Researcher: The target is a flavin reductase family protein from an unclassified Campylobacter, and the binder is a nanobody.

Target sequence: MIREVELAKAYRMVNTGPTCLISAKFDGIENAMSASWVCALDYDKISVVVDSGAFTRSLIEKSGYFAVSIPCVKQANLVMKLGFVSRHQNATKMQDVRLFYQEGFDAPLVSDCIAWLVCKVLTNKQNQSEFDLFIGKIVGAWADVRAFEDGRWKFDECKEELRSLHYVAGGEFYTLGKRINVKI

Starting nanobody: QVQLAESGGGLVQAGGSLRLSCAASGRTSDLEVMGWFRQAPGKERDFVAGISWSGSIIYYADSVKGRFTITRDNYKNTLYLQMDSLKPEDTAVYYCKGALGLMGRRRGYDVWGQGTLVTVSS

Structure prediction before any mutation:
């Protein structure tokens, strides 16, 4: 069951460093790509590196928005496909990728993921040209309550197939281990 | 630098089999993923199959699942595509691709071979 996440808590989705799917839409054209360099920049801001050659990058620049979908273990092959295959070189890339939209947001979300963000780009031409770095303000957030609820991941309370993916290189991923609670 | 060279294309009858090879040379340790694409006459280039450097993740386009098998020989630095139960719609130039960066910025441009023609007659 997908529920809205309080915006003040949404940054926590990426604090654990998951591999993400970055998606955008402009002029009716949709795309999604895999990205591992996604980070919380502030309580309400996400940074993402989007390669200068990526098809999705032009959609982000023209629309002023990007979406972040956090995939789970079941989607490892999709994550590899969306990282390896470019729409520049494969016009049918998106035919097997199911997308959905939330009311009031025109950025596509990737189905069957465990959490989602929609971000409005805070344009900075120097960051974008020098570092391929995009900063976005979080304007919408949702999660599958089996995996993320009340501002926290529940990975040790759900099926292992719902755990996030953490890309290393060469097709290697880790999942997260058990939660540790530290008393101060 | 990485260079890729395909071989093994040719003419084959429908229902037949063919094995493509892609020899990789140069700094092959920088490759994260290798794969096959194809371009039919008058169409855009399309994904066929991919294999991660570790060999642990293998993925196929739906149109070739169950008929094509991608493998890699690390000793020979060679990628293979075994194509069985070939159909006329499999007719295309087949290209080998290597990726040097996957989930971040590219470490250079993707590397492509020059292609090998496969023709499947009815």
């Amino acid at each position: 069951m997908i529920r809205e996440v309080e915006l003040a808590k949404a940054y926590r989705m990426v604090n654990t460093g998951p591999t993400c799917l970055i998606s955008a839409k402009f002029d009716g054209i949709e795309n999604a790509m895999s990205a591992s360099w996604v980070c919380a920049l502030d309580y309400d801001k996400i940074s993402v590196v989007v390669d200068s050659g990526a098809f999705t990058r032009s959609l982000i620049e023209k629309s002023g928005y990007f979406a972040v979908s956090i995939p789970c273990v079941k989607q490892a092959n999709l994550v590899m496909k969306l990282g390896f295959v470019s729409r520049h070189q494969n016009a049918t890339k998106m035919q097997d990728v199911r997308l959905f939209y939330q009311e009031g947001f025109d950025a596509p979300l990737v189905s069957d993921c465990i959490a989602w963000l929609v971000c409005k780009v805070l344009t900075n031409k120097q960051n974008q040209s020098e570092f391929d770095l995009f900063i976005g303000k979080i304007v919408g957030a949702w999660a599958d309550v089996r995996a993320f609820e009340d501002g926290r991941w529940k990975f040790d309370e759900c099926k292992e197939e719902l755990r996030s993916l953490h890309y290393v290189a060469g097709g290697e991923f880790y999942t997260l281990g058990k939660r540790i609670n530290v008393k101060i | 630098q990485v260079q890729l060279a395909e071989s093994g294309g040719g003419l084959v009858q429908a229902g037949g089999s063919l094995r493509l090879s892609c020899a990789a040379s140069g700094r092959t340790s920088d490759l994260e993923v290798m794969g096959w694409f194809r371009q039919a006459p008058g169409k855009e280039r399309d994904f066929v199959a991919g294999i991660s450097w570790s060999g642990s993740i293998i993925y196929y386009a739906d149109s070739v699942k169950g008929r094509f098998t991608i493998t890699r020989d690390n000793y020979k630095n060679t990628l293979y595509l075994q194509m069985d139960s070939l159909k006329p719609e499999d007719t295309a130039v087949y290209y080998c691709k290597g990726a040097l960066g996957l989930m971040g910025r590219r470490r250079g441009y993707d590397v492509w071979g020059q292609g090998t023609l496969v023709t499947v007659s009815s």

Where does it sit?

Modeller: Its CDR3 loop reaches target residues Ser36, Trp37 and Asp132, while CDR1 and CDR2 meet the loop at target Gly170. Loop and framework side chains surround the target's helical Phe84. Numbering is sequential along each chain, with no antibody scheme. Every structure here is a prediction, and each outcome reflects a computed assessment of the interface, not a measurement.

Researcher: Each trial alters the working design, the best nanobody so far. Does Arg105 to Ser, in CDR3, damage the interface?

Modeller: Yes, predicted binding suffers. Arg105 lies against target Trp37, Val49 and Phe131 and forms a salt bridge with Asp132. Serine adds hydrogen bonds to the target backbone but reaches neither Phe131 nor Asp132, which probably explains the loss. Arginine stays.

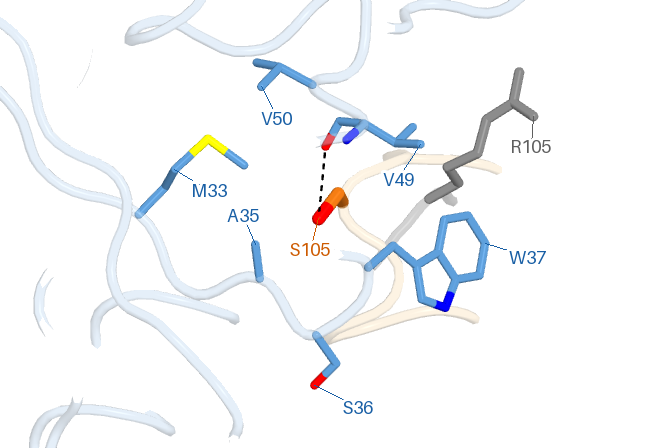
Arg105 to Ser near target Trp37 and Val49, with the old binder laid onto the new pose, the old side chain gray, the new orange and target residues blue. Throughout, dashed lines are the polar contacts of just the one model drawn; some don't hold up in repeat predictions, and the text doesn't count them.

Researcher: Would Met34 to Leu in CDR1, with Arg105 to Phe, compromise the hold?

Modeller: Yes, it likely would. Either residue at 34 only grazes target Phe84. Phenylalanine keeps target Trp37 but cannot pair with Asp132, and binder Arg106 loses target Asp51. That suggests bulk alone is insufficient here, though the substitutions aren't tested separately. Both are dropped.

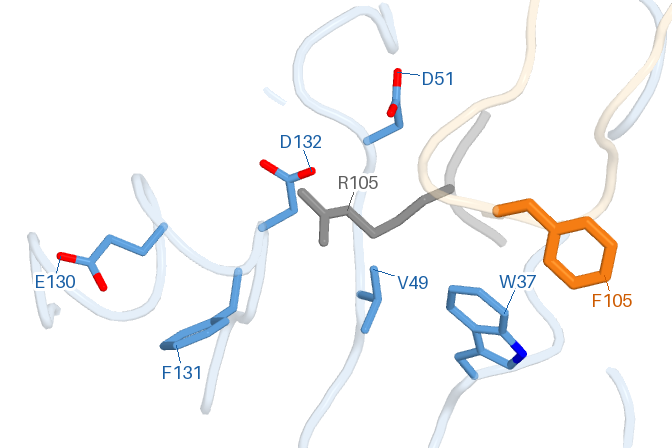
Arg105 to Phe, with target Trp37, Phe131 and Asp132.

Researcher: Will Ser54 to Glu in CDR2, with Arg105 to Ala, engage the target more strongly?

Modeller: No, less strongly in the prediction. Glutamate loses serine's hydrogen bonds to the backbone of target Gly170, and alanine scarcely reaches the Trp37 patch. Binder Arg106 picks up the salt bridge to target Asp132, apparently without making up the difference. Neither is kept.

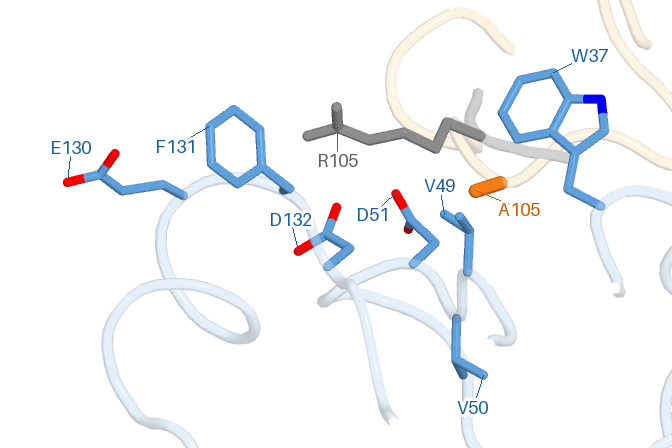
Arg105 to Ala, with target Trp37, Val49 and Asp132.

Researcher: Should Leu102 to Gly, in CDR3, count as a gain of binding?

Modeller: No, it is expected to lose binding. Leucine covers target Met80, Gly83 and Phe84, whereas glycine makes no lasting contact. Binder Arg105 also loses its packing against target Phe131 and Asp132. New backbone hydrogen bonds elsewhere seem a poor exchange for that packing, so leucine remains.

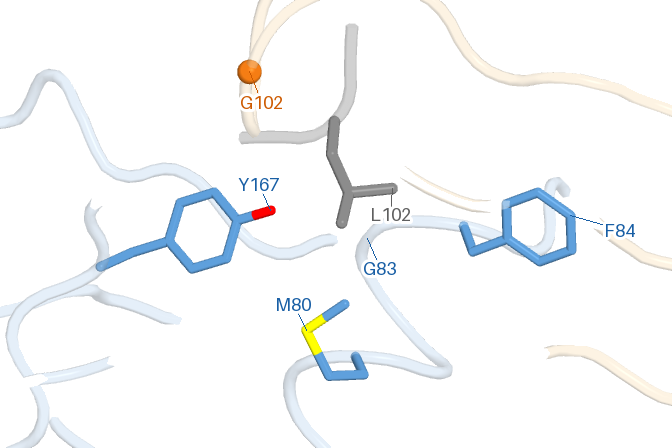
Leu102 to Gly, with target Met80, Gly83 and Phe84.

Researcher: Does Val33 to Asn, in CDR1, bind more tightly than the working design?

Modeller: Yes, it is predicted to bind more tightly. Both side chains rest on target Phe84, so the contacts don't explain the gain. Asn33 enters the working design.

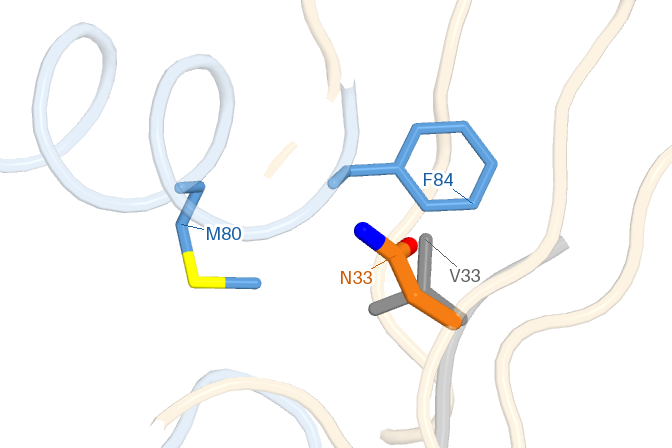
Val33 to Asn, with target Met80 and Phe84.

Researcher: Is Ile58 to Tyr in CDR2, with Lys97 to Gln in CDR3, an upgrade?

Modeller: No, it's a predicted downgrade. Position 58 gains a hydrogen bond from its backbone to target Asn77. However, Lys97 both lies against target Phe84 and bonds to its backbone, and the shorter glutamine hardly reaches it. Binder Phe37 and Phe47 lose that ring too. Loosening around Phe84 is a plausible cause, and the pair is discarded.

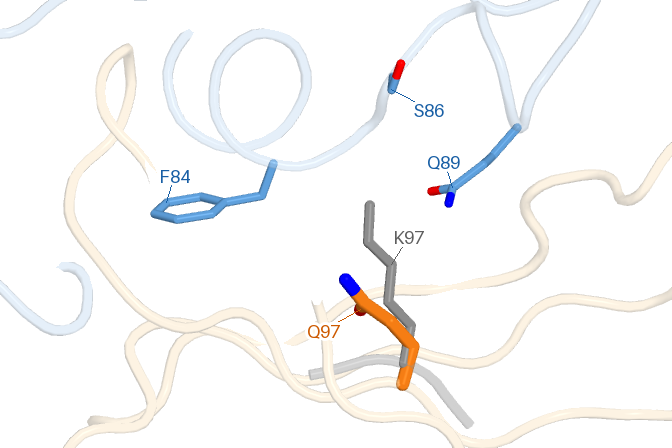
Lys97 to Gln, with target Phe84 and Gln89.

Researcher: Does Gly35 to Trp in CDR1, with Leu102 to Lys, damage the interface?

Modeller: Yes, predicted binding suffers badly, and there is no reliable pose from which to read new contacts. Tryptophan may crowd the space near target Phe84, or lysine's charge may suit leucine's hydrophobic patch poorly. Neither is carried forward.

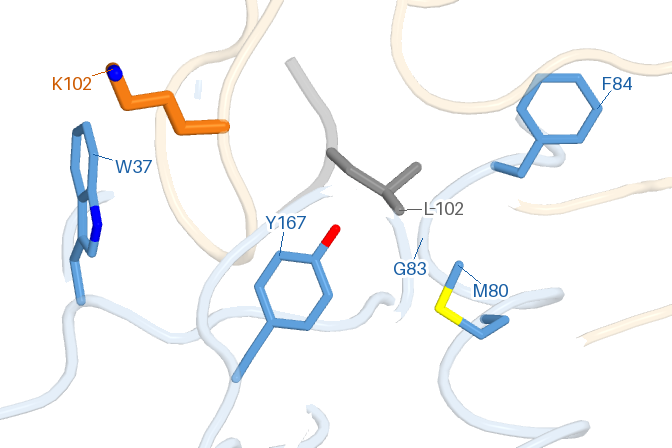
Leu102 to Lys, laid onto the earlier design's pose, with target Met80, Phe84 and Tyr167.

Researcher: Would Met34 to Glu with Leu102 to Met compromise the hold?

Modeller: Unlikely; the modelled hold stays about the same. Position 34 still only brushes target Phe84. Methionine, hydrophobic and similar in size to leucine, covers the same target Met80, Gly83 and Phe84. The working design stands.

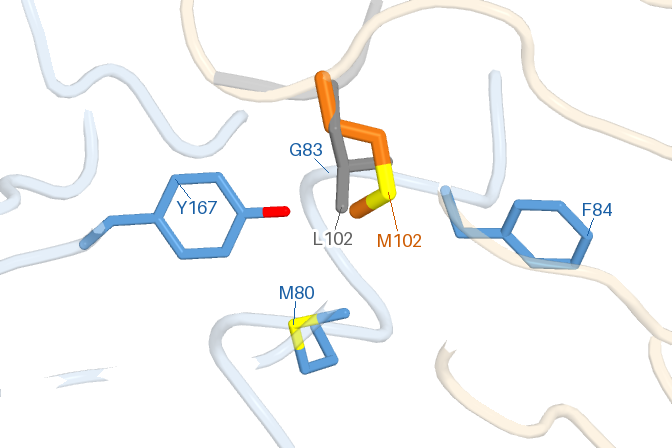
Leu102 to Met, with target Met80, Gly83 and Phe84.

Researcher: Will Asn33 to Ala with Arg105 to Lys engage the target more strongly?

Modeller: Yes, more strongly, according to the prediction. Alanine keeps the contact with target Phe84. Lysine gives up Arg105's packing and salt bridge, but binder Arg106 now lies against target Trp37, Val49 and Phe131 and pairs with Asp132. Binder Met103 also gains target Thr19, and binder Glu32 closes on target Gly170. This rearrangement may help, though neither substitution can take sole credit. Both join the working design.

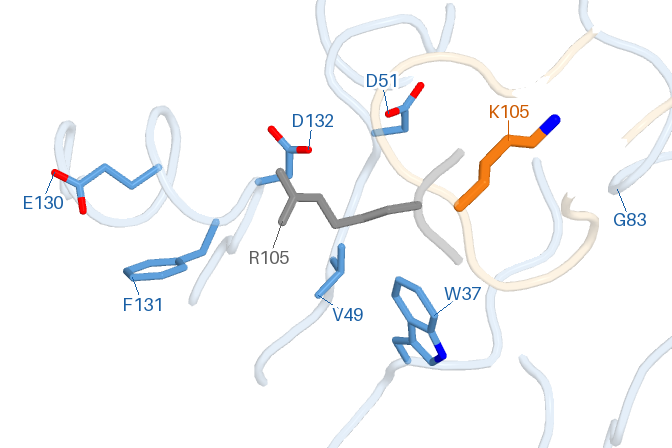
Arg105 to Lys, with target Trp37, Asp51 and Asp132.

Researcher: Should Met103 to Asn, in CDR3, count as a gain of binding?

Modeller: No, it is computed to lose binding. Methionine nestles among target Thr19, Ser34, Val79, Met80 and Tyr167. Asparagine retains the backbone hydrogen bond to target Ser36 and touches Trp37, but leaves that pocket. It is probably too short and polar, so methionine stays.

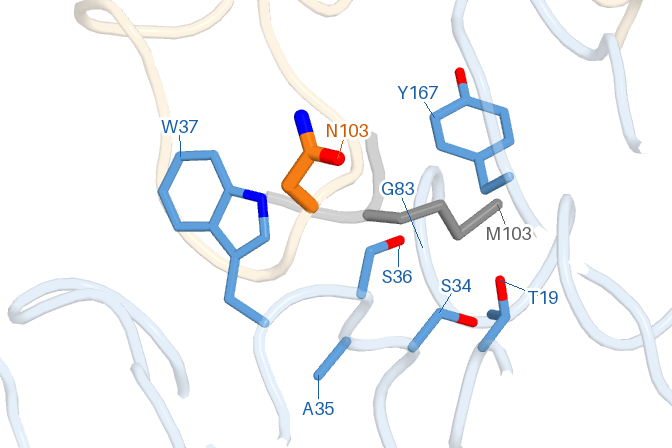
Met103 to Asn, with target Thr19, Ser36, Trp37 and Tyr167.

Researcher: Does Lys105 to Arg with Arg106 to Ser, both in CDR3, bind more tightly?

Modeller: No, predicted binding is weaker. Arg105 reclaims the target's Trp37 patch and Asp132, while Ser106 hydrogen-bonds to target Asp51. Arg106's bond to the backbone of target Glu130 goes, as do the recent gains at target Thr19 and Gly170. A salt bridge alone seems insufficient, and the pair is set aside.

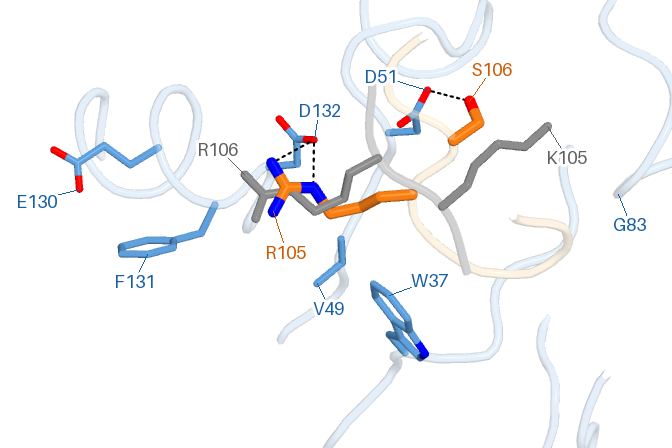
Lys105 to Arg and Arg106 to Ser, with target Trp37, Asp51 and Asp132.

Researcher: Is Leu102 to Met with Lys105 to Arg an upgrade?

Modeller: No, it's a sideways move in the prediction. Methionine keeps target Met80 and Phe84, trading Tyr167 for Gly83. Arg105 displaces binder Arg106 from target Trp37 and Val49, and Arg106 bonds through its backbone to target Asp51. It appears either arginine can serve this patch. The working design is unchanged.

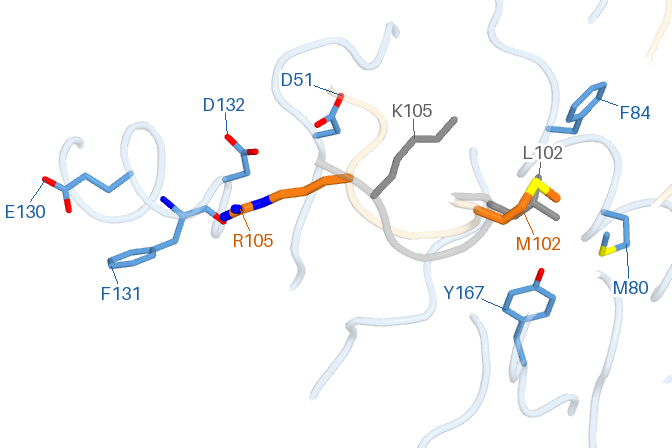
Leu102 to Met and Lys105 to Arg, with target Met80, Phe84 and Asp132.

Researcher: Does Tyr59 to Arg, in CDR2, damage the interface?

Modeller: Yes, binding is expected to suffer. Both residues lie against target Lys81, but arginine brings a like charge, which may be unfavorable. Binder Glu32 also loses its hydrogen bond to target Gly170. Arginine isn't adopted.

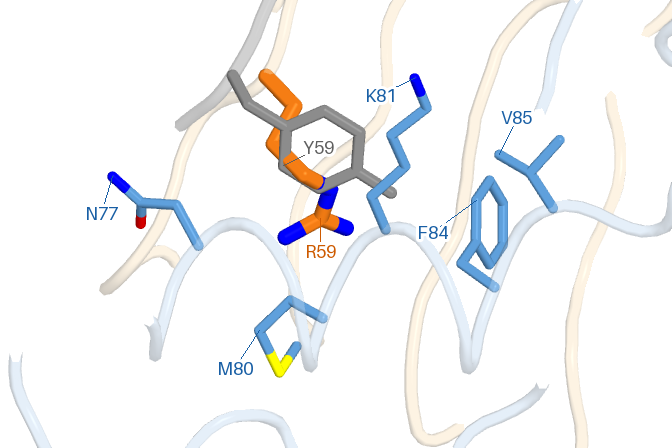
Tyr59 to Arg, with target Lys81 and Phe84.

Researcher: Would Tyr59 to Pro compromise the hold?

Modeller: Unlikely; the modelled hold tightens. Proline sits against target Asn77 instead of Lys81, and binder Ser54 gains contact with target Glu172. Proline is uncharged and restricts the backbone, so it may settle CDR2 into a better fit. Pro59 joins the working design.

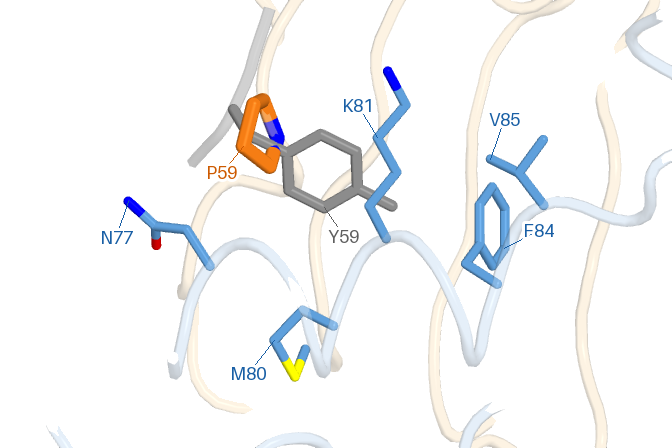
Tyr59 to Pro, with target Asn77 and Lys81.

Researcher: Will Ala33 to Val with Leu102 to Ile engage the target more strongly?

Modeller: No, less strongly, as modelled. Valine still meets target Phe84, and isoleucine keeps leucine's partners while adding target Gly83, so their own contacts don't explain it. Elsewhere, binder Met103 loses target Thr19, and binder Lys105 replaces Arg106 against target Trp37. Valine also trailed asparagine at 33, but isoleucine may share the blame. Both are dropped.

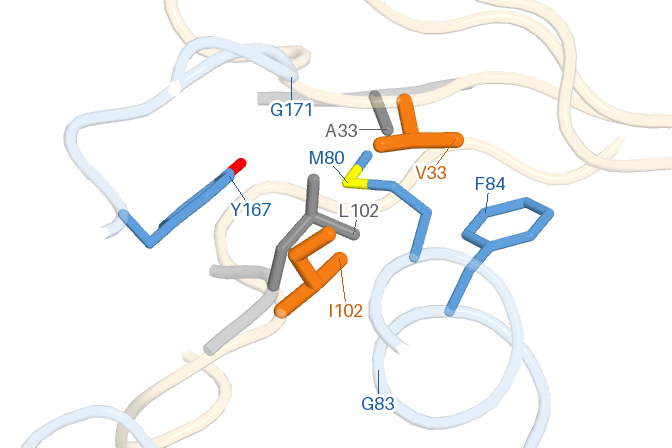
Leu102 to Ile and Ala33 to Val, with target Met80, Phe84 and Tyr167.

Researcher: Should Glu32 to Lys in CDR1, with Gly50 to Ala in CDR2, count as a gain of binding?

Modeller: No, the predicted loss is large. Glu32 hydrogen-bonds to target Tyr167 and the Gly170 backbone, while lysine finds no stable partner. Ala50 gains target Phe84, but binder Ser54 loses its backbone-to-backbone bond with target Gly170. The charge reversal plausibly unseats this edge, though alanine may contribute. Neither is kept.

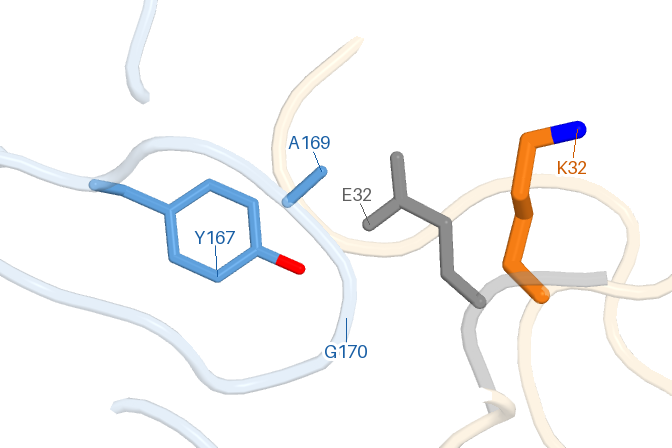
Glu32 to Lys, with target Tyr167, Ala169 and Gly170.

Researcher: Does Trp53 to Leu in CDR2, with Met103 to Arg, bind more tightly?

Modeller: No, predicted binding is far weaker. Position 53 only skims target Gly170 either way. Arginine abandons methionine's pocket and the backbone bond to target Ser36, resting on target Trp37 instead. As with asparagine, a polar side chain seems ill suited there, although Leu53 isn't tested alone. Both are discarded.

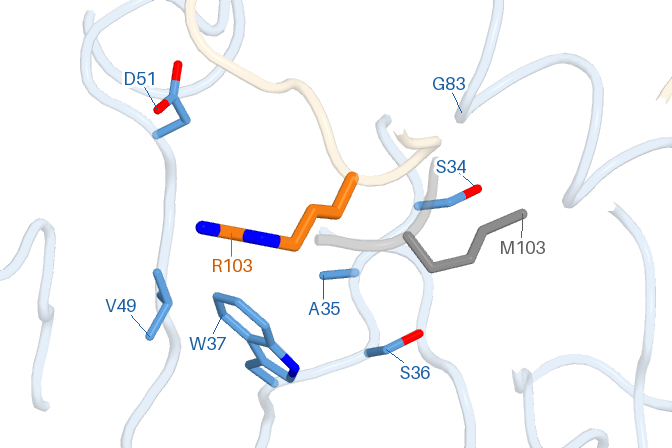
Met103 to Arg, with target Ser34, Ser36 and Trp37.

Researcher: Which design comes out best?

Modeller: The one carrying Ala33, Pro59 and Lys105. It is predicted to bind far better than the starting nanobody, with a confidently modelled interface.

Final nanobody: QVQLAESGGGLVQAGGSLRLSCAASGRTSDLEAMGWFRQAPGKERDFVAGISWSGSIIPYADSVKGRFTITRDNYKNTLYLQMDSLKPEDTAVYYCKGALGLMGKRRGYDVWGQGTLVTVSS

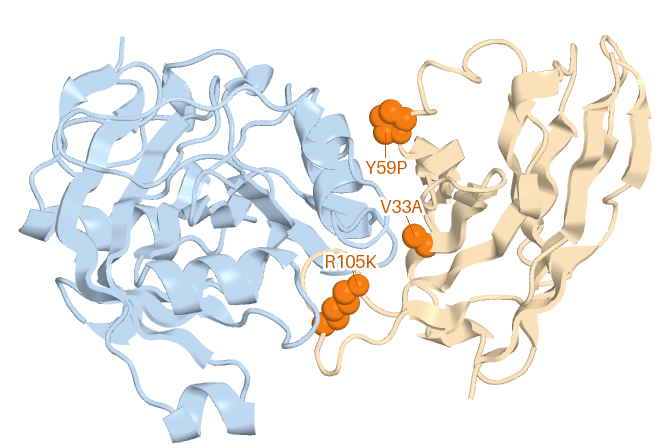
The whole final complex, with the target pale blue, the binder pale orange and side chains that differ from the start as orange spheres.

Researcher: What does this target want from a binder?

Modeller: The predictions favor hydrophobic cover around target Met80 and Phe84: methionine at binder 103, leucine or methionine at 102, and Phe37, Phe47 and Lys97 gathered around the target's ring. They favor an arginine at binder 105 or 106 that both lies against the target's Trp37 patch and pairs with Asp132, with the other position also basic. At the target's Gly170 loop, they favor hydrogen bonds from binder Glu32 and Ser54. Proline suits binder 59, and alanine or asparagine does well at 33.

They argue against glycine at binder 102, polar or charged residues at 103, and arginine at 59. Lysine at 32 or 102 and tryptophan at 35 also look risky, though each appears only alongside another substitution.